# Editing a nanobody against a four helix bundle protein

The target is a four helix bundle protein from Chloroflexota, possibly one domain of the full protein.

Target sequence: MLDDAKPIRGYKDLRVYQRSMDLLTPIHQLVLTFPEYEKFALADQMRRAARSVPTNTVEGYSRRSSAKDFKHFLGISMGSANEMVVHLEITHRLGYATYETCATFVEEYDAVGRQLHMLMARWRSDGRPPTSNIEHRASPQ

Starting nanobody, numbered sequentially along its chain: QVQLQESGGGLVQPGGSLRLSCAASGTDAFKYIPGWYRQAPGKERELVASITSGGSANYAESVEGRFTISRDNVKNTLYLQMNSLKPEDTAMYYCRDLATQSWGQGTQVTVSS

Modelled complex:
């Protein structure tokens, strides 16, 4: 989780960035097993949603001096994580992967959602990071 | 093809600890999101813990704070450290990577006073 266990010195220290990046390879491998007619349909949608989570997280981090801007982009990341959950439920219902495979990915994107929520909560007040525990404030503002 | 062998189960008193091991053979073992699953009698198999290639772990709410998943890529082995065990943790425990389509024999964990 995002807590005081490790200082944040850049977006690569964000646990949600690390987790969402780690999920890219497994998701891309999963969708390669889908029927060919899904290549530019469900599979493409899943690849885009999976990549959207870390990219919008980084976009928000780049604008973190404004809590409104940071929260806006974290909200986009949250939406993409929730979209993945639905795509994985569809994947199971269409028989493209086992229940266990889809459930494991759903738990991972639920974890991404929780990490995004925690990050938004810690960065919520007046656009400032939590006091004293955050050493990575943006110099340019 | 990957072959998985679970071990480390046993009988333990409530509050006790066990360490499960999952040895994998094969070139693609634990490549994606390996994890531990459990199945109690009369219940469906459920995810207990999983770990990404970069080391990010995820836990079922019922075991968070008590169990720790880890991996040793040199030995091709996945571990589950189980502390503060409760009777409701009694189940057959299995390891699996997402790419693996078959289940192993599992290892029985029984927590009783």
């Amino acid at each position: 989780m995002l807590d005081d266990a490790k200082p944040i010195r850049g977006y690569k220290d964000l646990r949600v960035y690390q987790r969402s990046m780690d999920l890219l390879t497994p998701i891309h491998q999963l969708v390669l097993t889908f029927p060919e007619y899904e290549k530019f349909a469900l599979a493409d949608q899943m690849r885009r949603a999976a990549r959207s989570v870390p990219t919008n997280t980084v976009e928000g981090y780049s604008r973190r001096s404004s809590a409104k801007d940071f929260k806006h982009f974290l909200g986009i990341s949250m939406g993409s994580a929730n979209e993945m959950v639905v795509h994985l439920e569809i994947t199971h219902r269409l028989g493209y992967a086992t229940y266990e495979t889809c459930a494991t990915f759903v738990e991972e994107y639920d974890a991404v959602g929780r990490q995004l929520h925690m990050l938004m909560a810690r960065w919520r007040s007046d656009g400032r990071p939590p006091t004293s525990n955050i050493e990575h404030r943006a110099s340019p503002q | 093809q990957v072959q998985l062998q679970e071990s480390g189960g046993g009988l333990v008193q409530p509050g006790g600890s066990l360490r499960l091991s999952c040895a994998a053979s094969g070139t693609d073992a634990f490549k994606y999101i390996p994890g531990w699953y459990r199945q109690a009698p009369g219940k469906e198999r459920e995810l207990v813990a999983s770990i990404t290639s970069g080391g990010s772990a995820n836990y079922a709410e019922s075991v968070e704070g008590r169990f720790t998943i880890s991996r040793d890529n040199v030995k091709n082995t996945l571990y589950l450290q189980m502390n503060s065990l409760k009777p409701e943790d009694t189940a057959m425990y299995y390891c699996r990577d997402l790419a693996t389509q078959s289940w192993g024999q599992g290892t029985q964990v029984t927590v009783s006073s």

All structures and effects on binding described here come from computational prediction, not from laboratory measurement.

## The CDR loops around target P26 and F105

Under I33R, predicted binding to the target is worse than for the starting design. In the binder's CDR1, I33 rests against target P26 and F105, both nonpolar. With arginine there, the binder cannot be placed reliably. A long, charged side chain probably suits this patch poorly, and I33 stays.

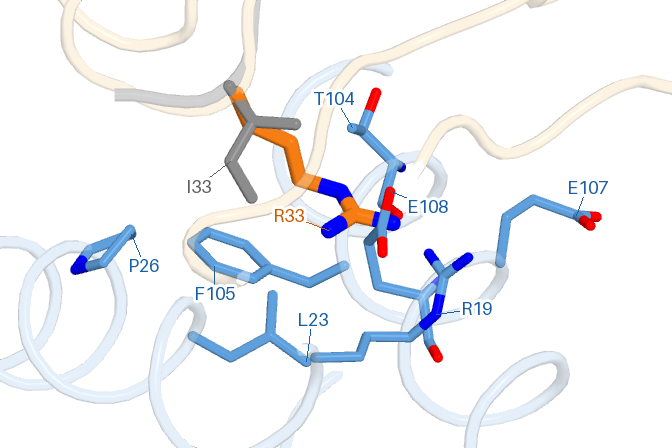
I33R overlaid on the earlier pose near target P26 and F105, with the old side chain gray, the new one orange and target residues blue. The close-ups each come from a single predicted structure, whose polar contacts are dashed; some don't hold up in repeat predictions, and the text doesn't count them.

The L98H variant's predicted engagement with the target fades. The binder's L98, in CDR3, lies against target T101, T104 and F105, where leucine can meet threonine methyl groups and an aromatic ring. Histidine is flatter and more polar, which may spoil that fit, although the variant has no dependable pose to inspect.

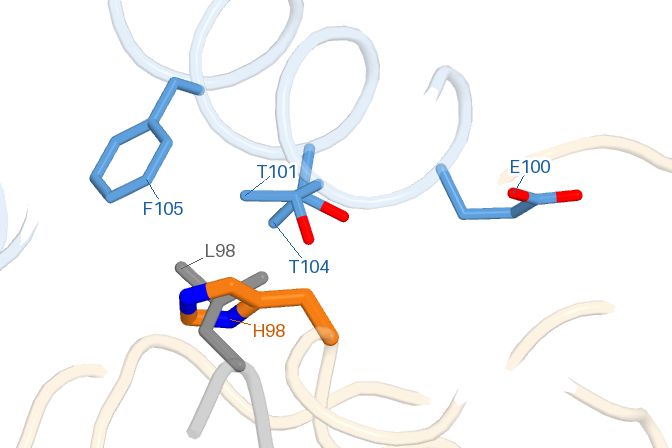
L98H beside target T101, T104 and F105.

Variant I33V with S50E is modelled as a far weaker binder than the start. Valine shortens the side chain facing target P26 and F105, while glutamate replaces a CDR2 serine that hydrogen-bonds to target E108. Repulsion between the glutamates is a plausible cause, but the new arrangement is uncertain and neither edit is tested alone.

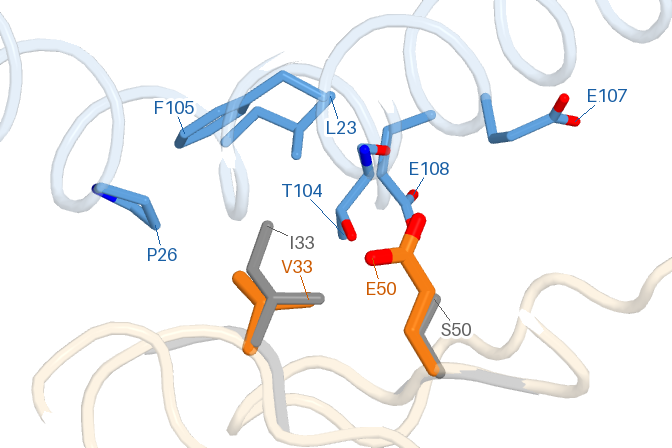
I33V and S50E on the earlier pose, near target P26, F105 and E108.

Where I33S and L98W are made, predicted affinity slips. Both original side chains touch target F105. Serine offers less nonpolar surface than isoleucine, and tryptophan needs much more room than leucine, so a gap or crowding could be responsible. No clear binding geometry emerges to tell these apart.

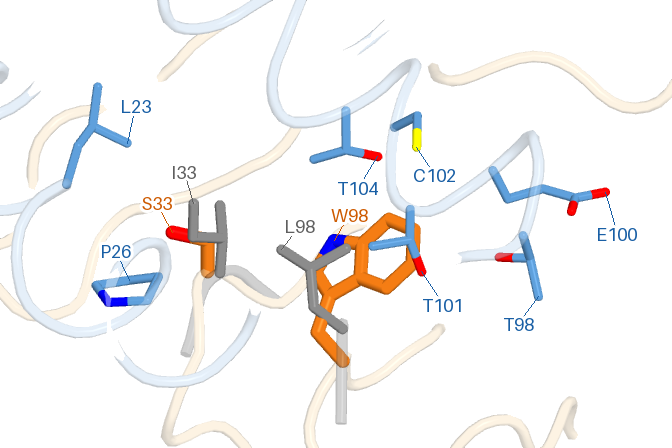
I33S and L98W on the earlier pose, near target P26, T101 and T104.

Under Y32L and N58G, computed binding is far worse. In the starting design, Y32 of CDR1 leans on target P26 and Q29, and N58 of CDR2 hydrogen-bonds to the backbone of target E107. The variant gives up both the aromatic ring and the amide, and its position on the target becomes uncertain. Either loss could matter.

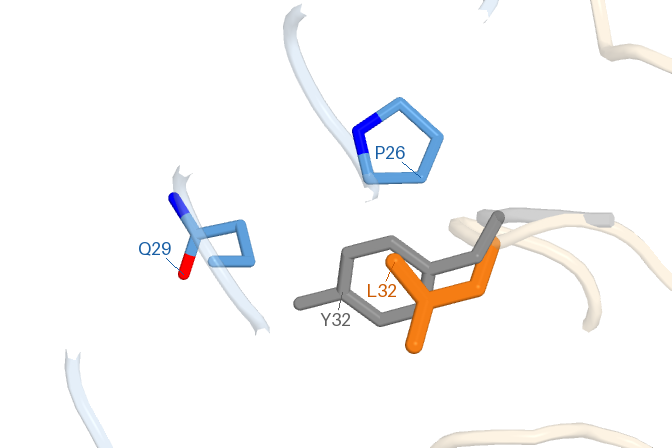
Y32L on the earlier pose, beside target P26 and Q29.

The I33V and L98E variant's predicted engagement fades sharply, and no trustworthy pose remains. Glutamate puts a charge where the binder's leucine meets target T101, T104 and F105, close to the acidic target E100. Stripping water from a carboxylate there is probably costly, though trimming the binder's I33 may also contribute.

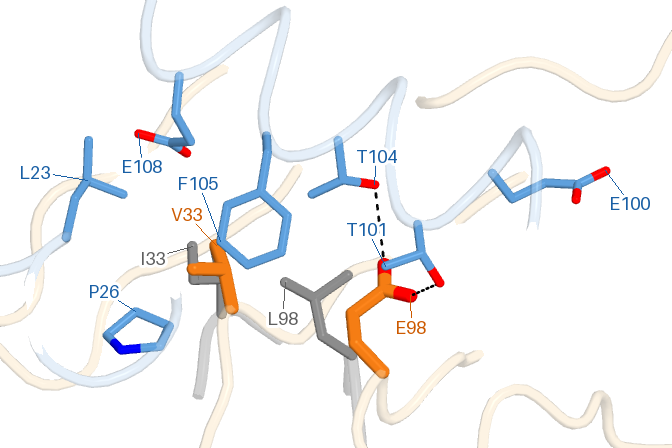
I33V and L98E with target P26, E100, T101, T104 and F105.

Variant N58G with R96F is predicted to bind about as well as the start, which remains the best design so far. Glycine loses the hydrogen bond to target E107, while phenylalanine in CDR3 settles against target T104, replacing an arginine that only grazes the target. The binder also shifts: its I33 moves from target P26 and F105 to D22 and L23, its Y37 packs against target T104, and its T52 loses a hydrogen bond to target D22. These gains and losses may cancel.

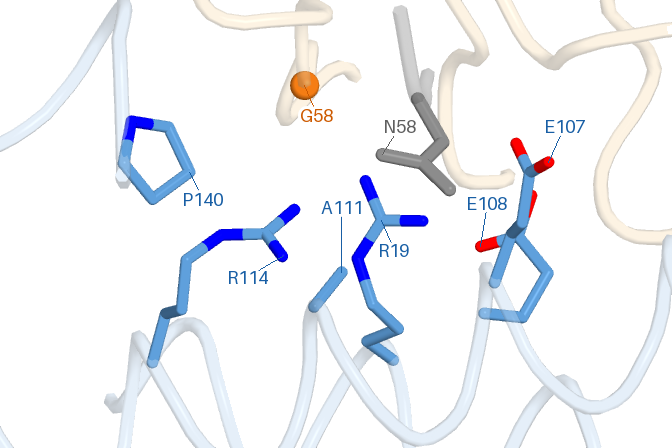
N58G near target R19, E107 and P140.

Where L98Q is made, the binder's expected affinity drops. Glutamine is roughly the size of leucine but brings a polar amide to target T101, T104 and F105. The variant finds no convincing placement, and the result suggests that similar bulk is not enough at this position.

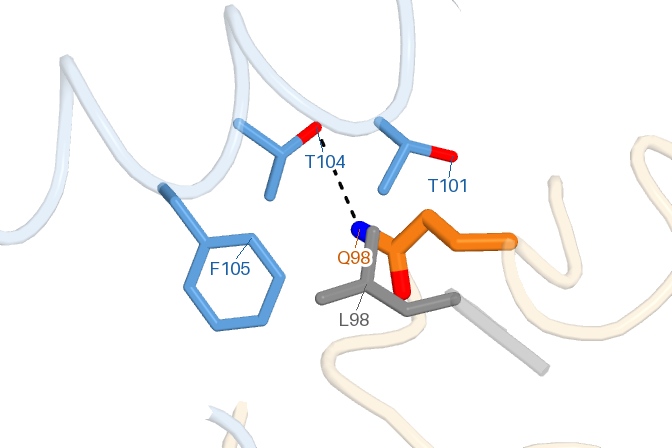
L98Q facing target T101, T104 and F105.

Under L98G, modelled binding is worse. Glycine removes the side chain that meets target T101, T104 and F105 and may loosen CDR3, and the pose is left unresolved. Together with histidine and glutamine, this points to leucine's nonpolar packing as something worth keeping.

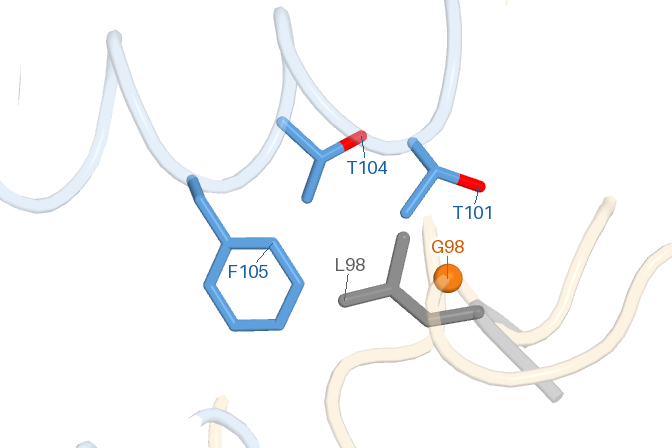
L98G with target T101, T104 and F105.

## CDR2 and the target helix bearing R19 and D22

The A57G variant's predicted engagement with the target intensifies greatly. In CDR2, the backbone of A57 hydrogen-bonds to target R19, whereas glycine only brushes that residue. The binder shifts so that its I33 leaves target P26 and F105 for D22 and L23, its Y37 packs against target T104, and its Y32 lets go of target Q29.

Glycine allows backbone shapes that alanine disfavors, so it may let the loop seat more comfortably. However, similar contact changes accompany N58G with R96F and bring no gain there, so the contacts do not fully explain the result. A57G is carried forward in the best design so far.

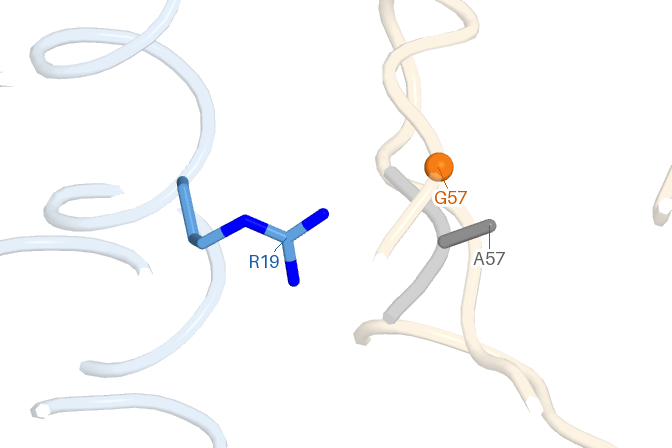
A57G next to target R19.

Variant S53L with R96G is modelled as a far poorer binder than the A57G design. The binder's S53 hydrogen-bonds to target D22 through both backbone and hydroxyl, and leucine keeps only the backbone bond. Binder position 96 has no steady target contact before or after, yet the salt bridge from framework R45 to target E100 disappears. Losing a hydroxyl well suited to a carboxylate could explain the drop, as could an indirect effect of R96G.

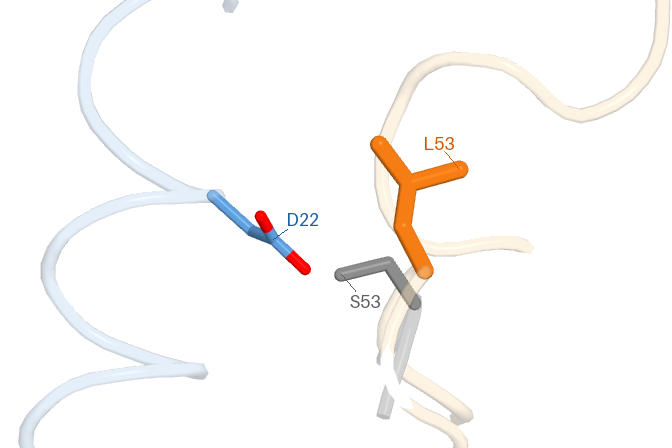
S53L next to target D22.

Where S50N and N58Y are made, predicted affinity slips. The binder's N50 still hydrogen-bonds to target R19 and E108, and its Y58 keeps the contacts with target A111 and R114 while adding packing against R19. The pose moves, however. Binder T52 gains a hydrogen bond to target Q18, but binder Y37 and E44 lose their packing against target T104 and Y99, and the backbone of binder S56 releases target R19. The larger side chains may fit locally at the expense of the wider interface.

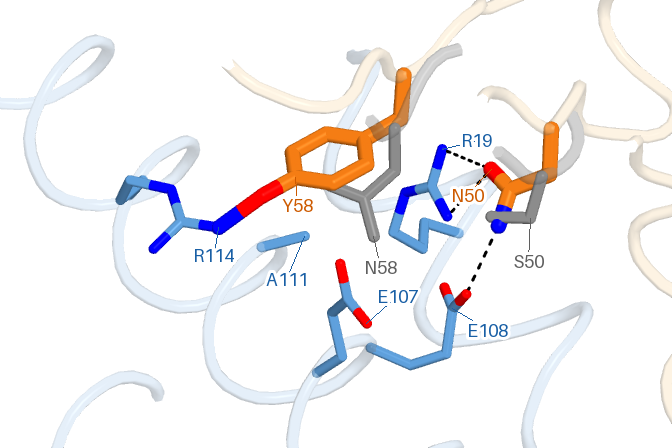
S50N and N58Y among target R19, E108, A111 and R114.

Under P34V and G54D, predicted binding is better, and both edits join A57G in the best design so far. The binder's G54 hardly reaches target Q18, while aspartate has a side chain to lay against it. Position 34 in CDR1 makes no lasting contact as either proline or valine, but its neighbors gain some: binder Y32 meets target D22 and hydrogen-bonds to T25, and binder I33 reaches target E108.

Meanwhile, binder S56 loses contacts with target R15 and Q115, and binder L98 leaves target P26. Replacing a rigid proline may let CDR1 adjust, but neither edit can take the credit alone.

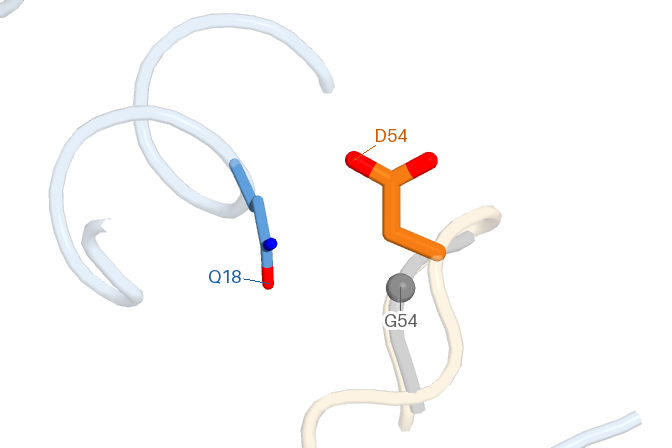
G54D beside target Q18.

The S56D and T100S variant's predicted engagement remains about steady, so neither edit is kept. Aspartate in CDR2 retains the backbone bond to target R19, forms salt bridges with target R15 and R19, and hydrogen-bonds to target Q115. In CDR3, serine loses threonine's faint touch on target Q29. Hydrogen bonds from binder Y32 to target T25 and from binder E44 to target Y99 also go. These losses may offset the new charge pairs, which often add little when exposed to water.

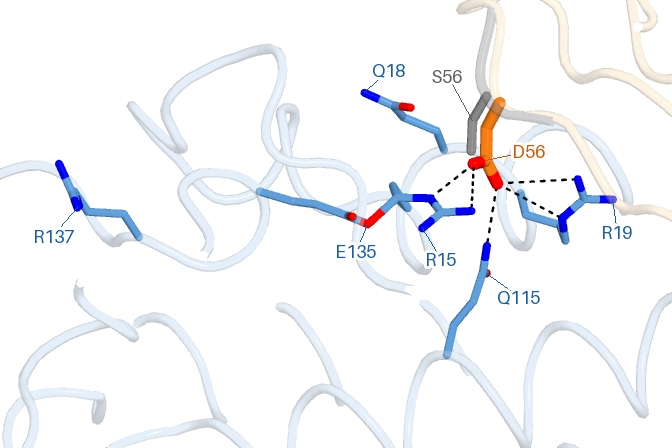
S56D among target R15, R19 and Q115.

## CDR1 and CDR3 beside target T25, P26 and F105

Variant Y32N is predicted to be roughly equivalent to the best design so far, and tyrosine stays. The binder's Y32 spans target D22, T25 and P26 and hydrogen-bonds to T25, while the smaller asparagine touches only P26. Binder L98 regains target P26, and binder E44 loses its bond to target Y99. In this pose the aromatic ring appears dispensable, despite the surface it covers.

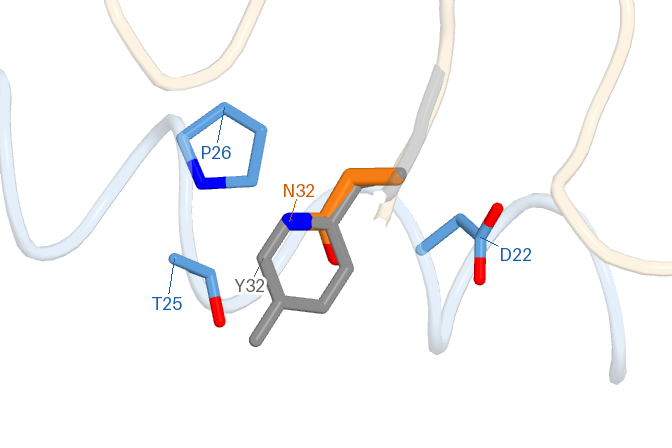
Y32N beside target D22, T25 and P26.

Where L98I and Q101N are made, computed affinity declines. Isoleucine still meets target F105, and shortening the binder's Q101 removes only glancing contacts with target L30 and T101. Elsewhere, binder Y37 gains a hydrogen bond to target T104, but binder I33 loses target D22 and binder E44 loses its bond to target Y99. Isoleucine branches closer to the backbone and may alter how CDR3 sits, though the contacts offer no clear cause.

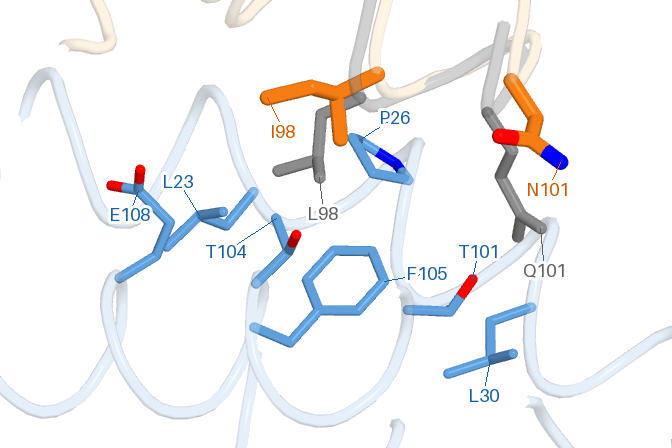
L98I and Q101N near target L30, T101, T104 and F105.

Under R96Y and L98R, predicted binding is far worse. The binder's R96 only skims target T101 and T104, while its L98 rests on target F105. The variant has no reliable bound arrangement. A charge at this nonpolar contact is a likely problem, in line with the other replacements of L98, but the tyrosine may share responsibility.

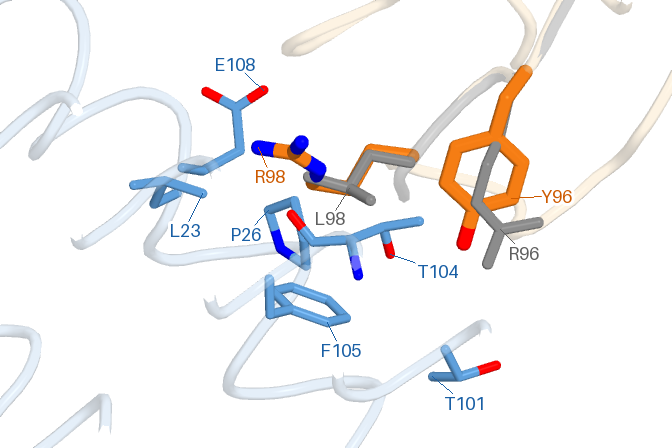
R96Y and L98R on the earlier pose, near target T101, T104 and F105.

## The interface as a whole

The best design overall carries P34V, G54D and A57G. It is predicted to bind far better than the start, with a confidently modelled interface.

Final sequence: QVQLQESGGGLVQPGGSLRLSCAASGTDAFKYIVGWYRQAPGKERELVASITSDGSGNYAESVEGRFTISRDNVKNTLYLQMNSLKPEDTAMYYCRDLATQSWGQGTQVTVSS

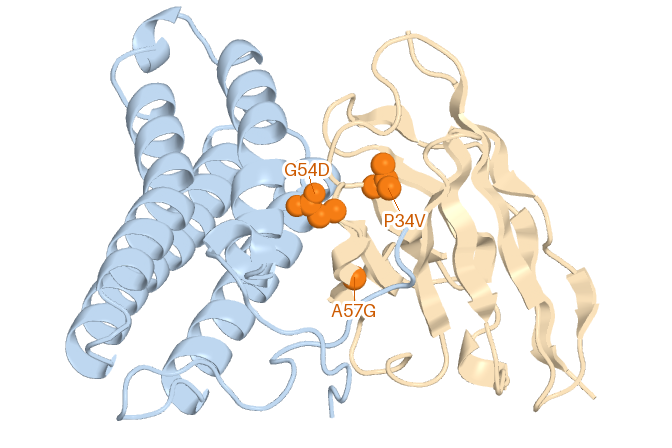
The final complex, with the target pale blue, the binder pale orange and the side chains changed by P34V, G54D and A57G as orange spheres.

The predictions favor a binder with well-fitted nonpolar contacts supported by hydrogen bonds. The clearest preference is leucine at binder position 98, against target F105, since every variant that replaces it fares worse. Isoleucine is favored at binder position 33, where it ends up against target D22, L23 and E108. Binder position 32 appears more tolerant, accepting asparagine as well as tyrosine in the final design.

In CDR2, the predictions favor glycine at 57 and compact polar side chains nearby: S50 bonds to target R19 and E108, S53 to target D22, and N58 to target R114. Binder D54, against target Q18, is supported only together with V34. The framework takes part too, with Y37 and W103 against target T104, L47 against target E107, E44 bonded to target Y99 and R45 paired with target E100, though no variant tests these positions.

The predictions argue against arginine at binder position 33 and against polar side chains or glycine at 98. Less certainly, because the evidence comes from paired edits, they disfavor a charge at 98, an acid at 50 and loss of the hydroxyl at 53. They also give no reason to add bulk or salt bridges for their own sake, since a new local contact can come with losses elsewhere on the interface.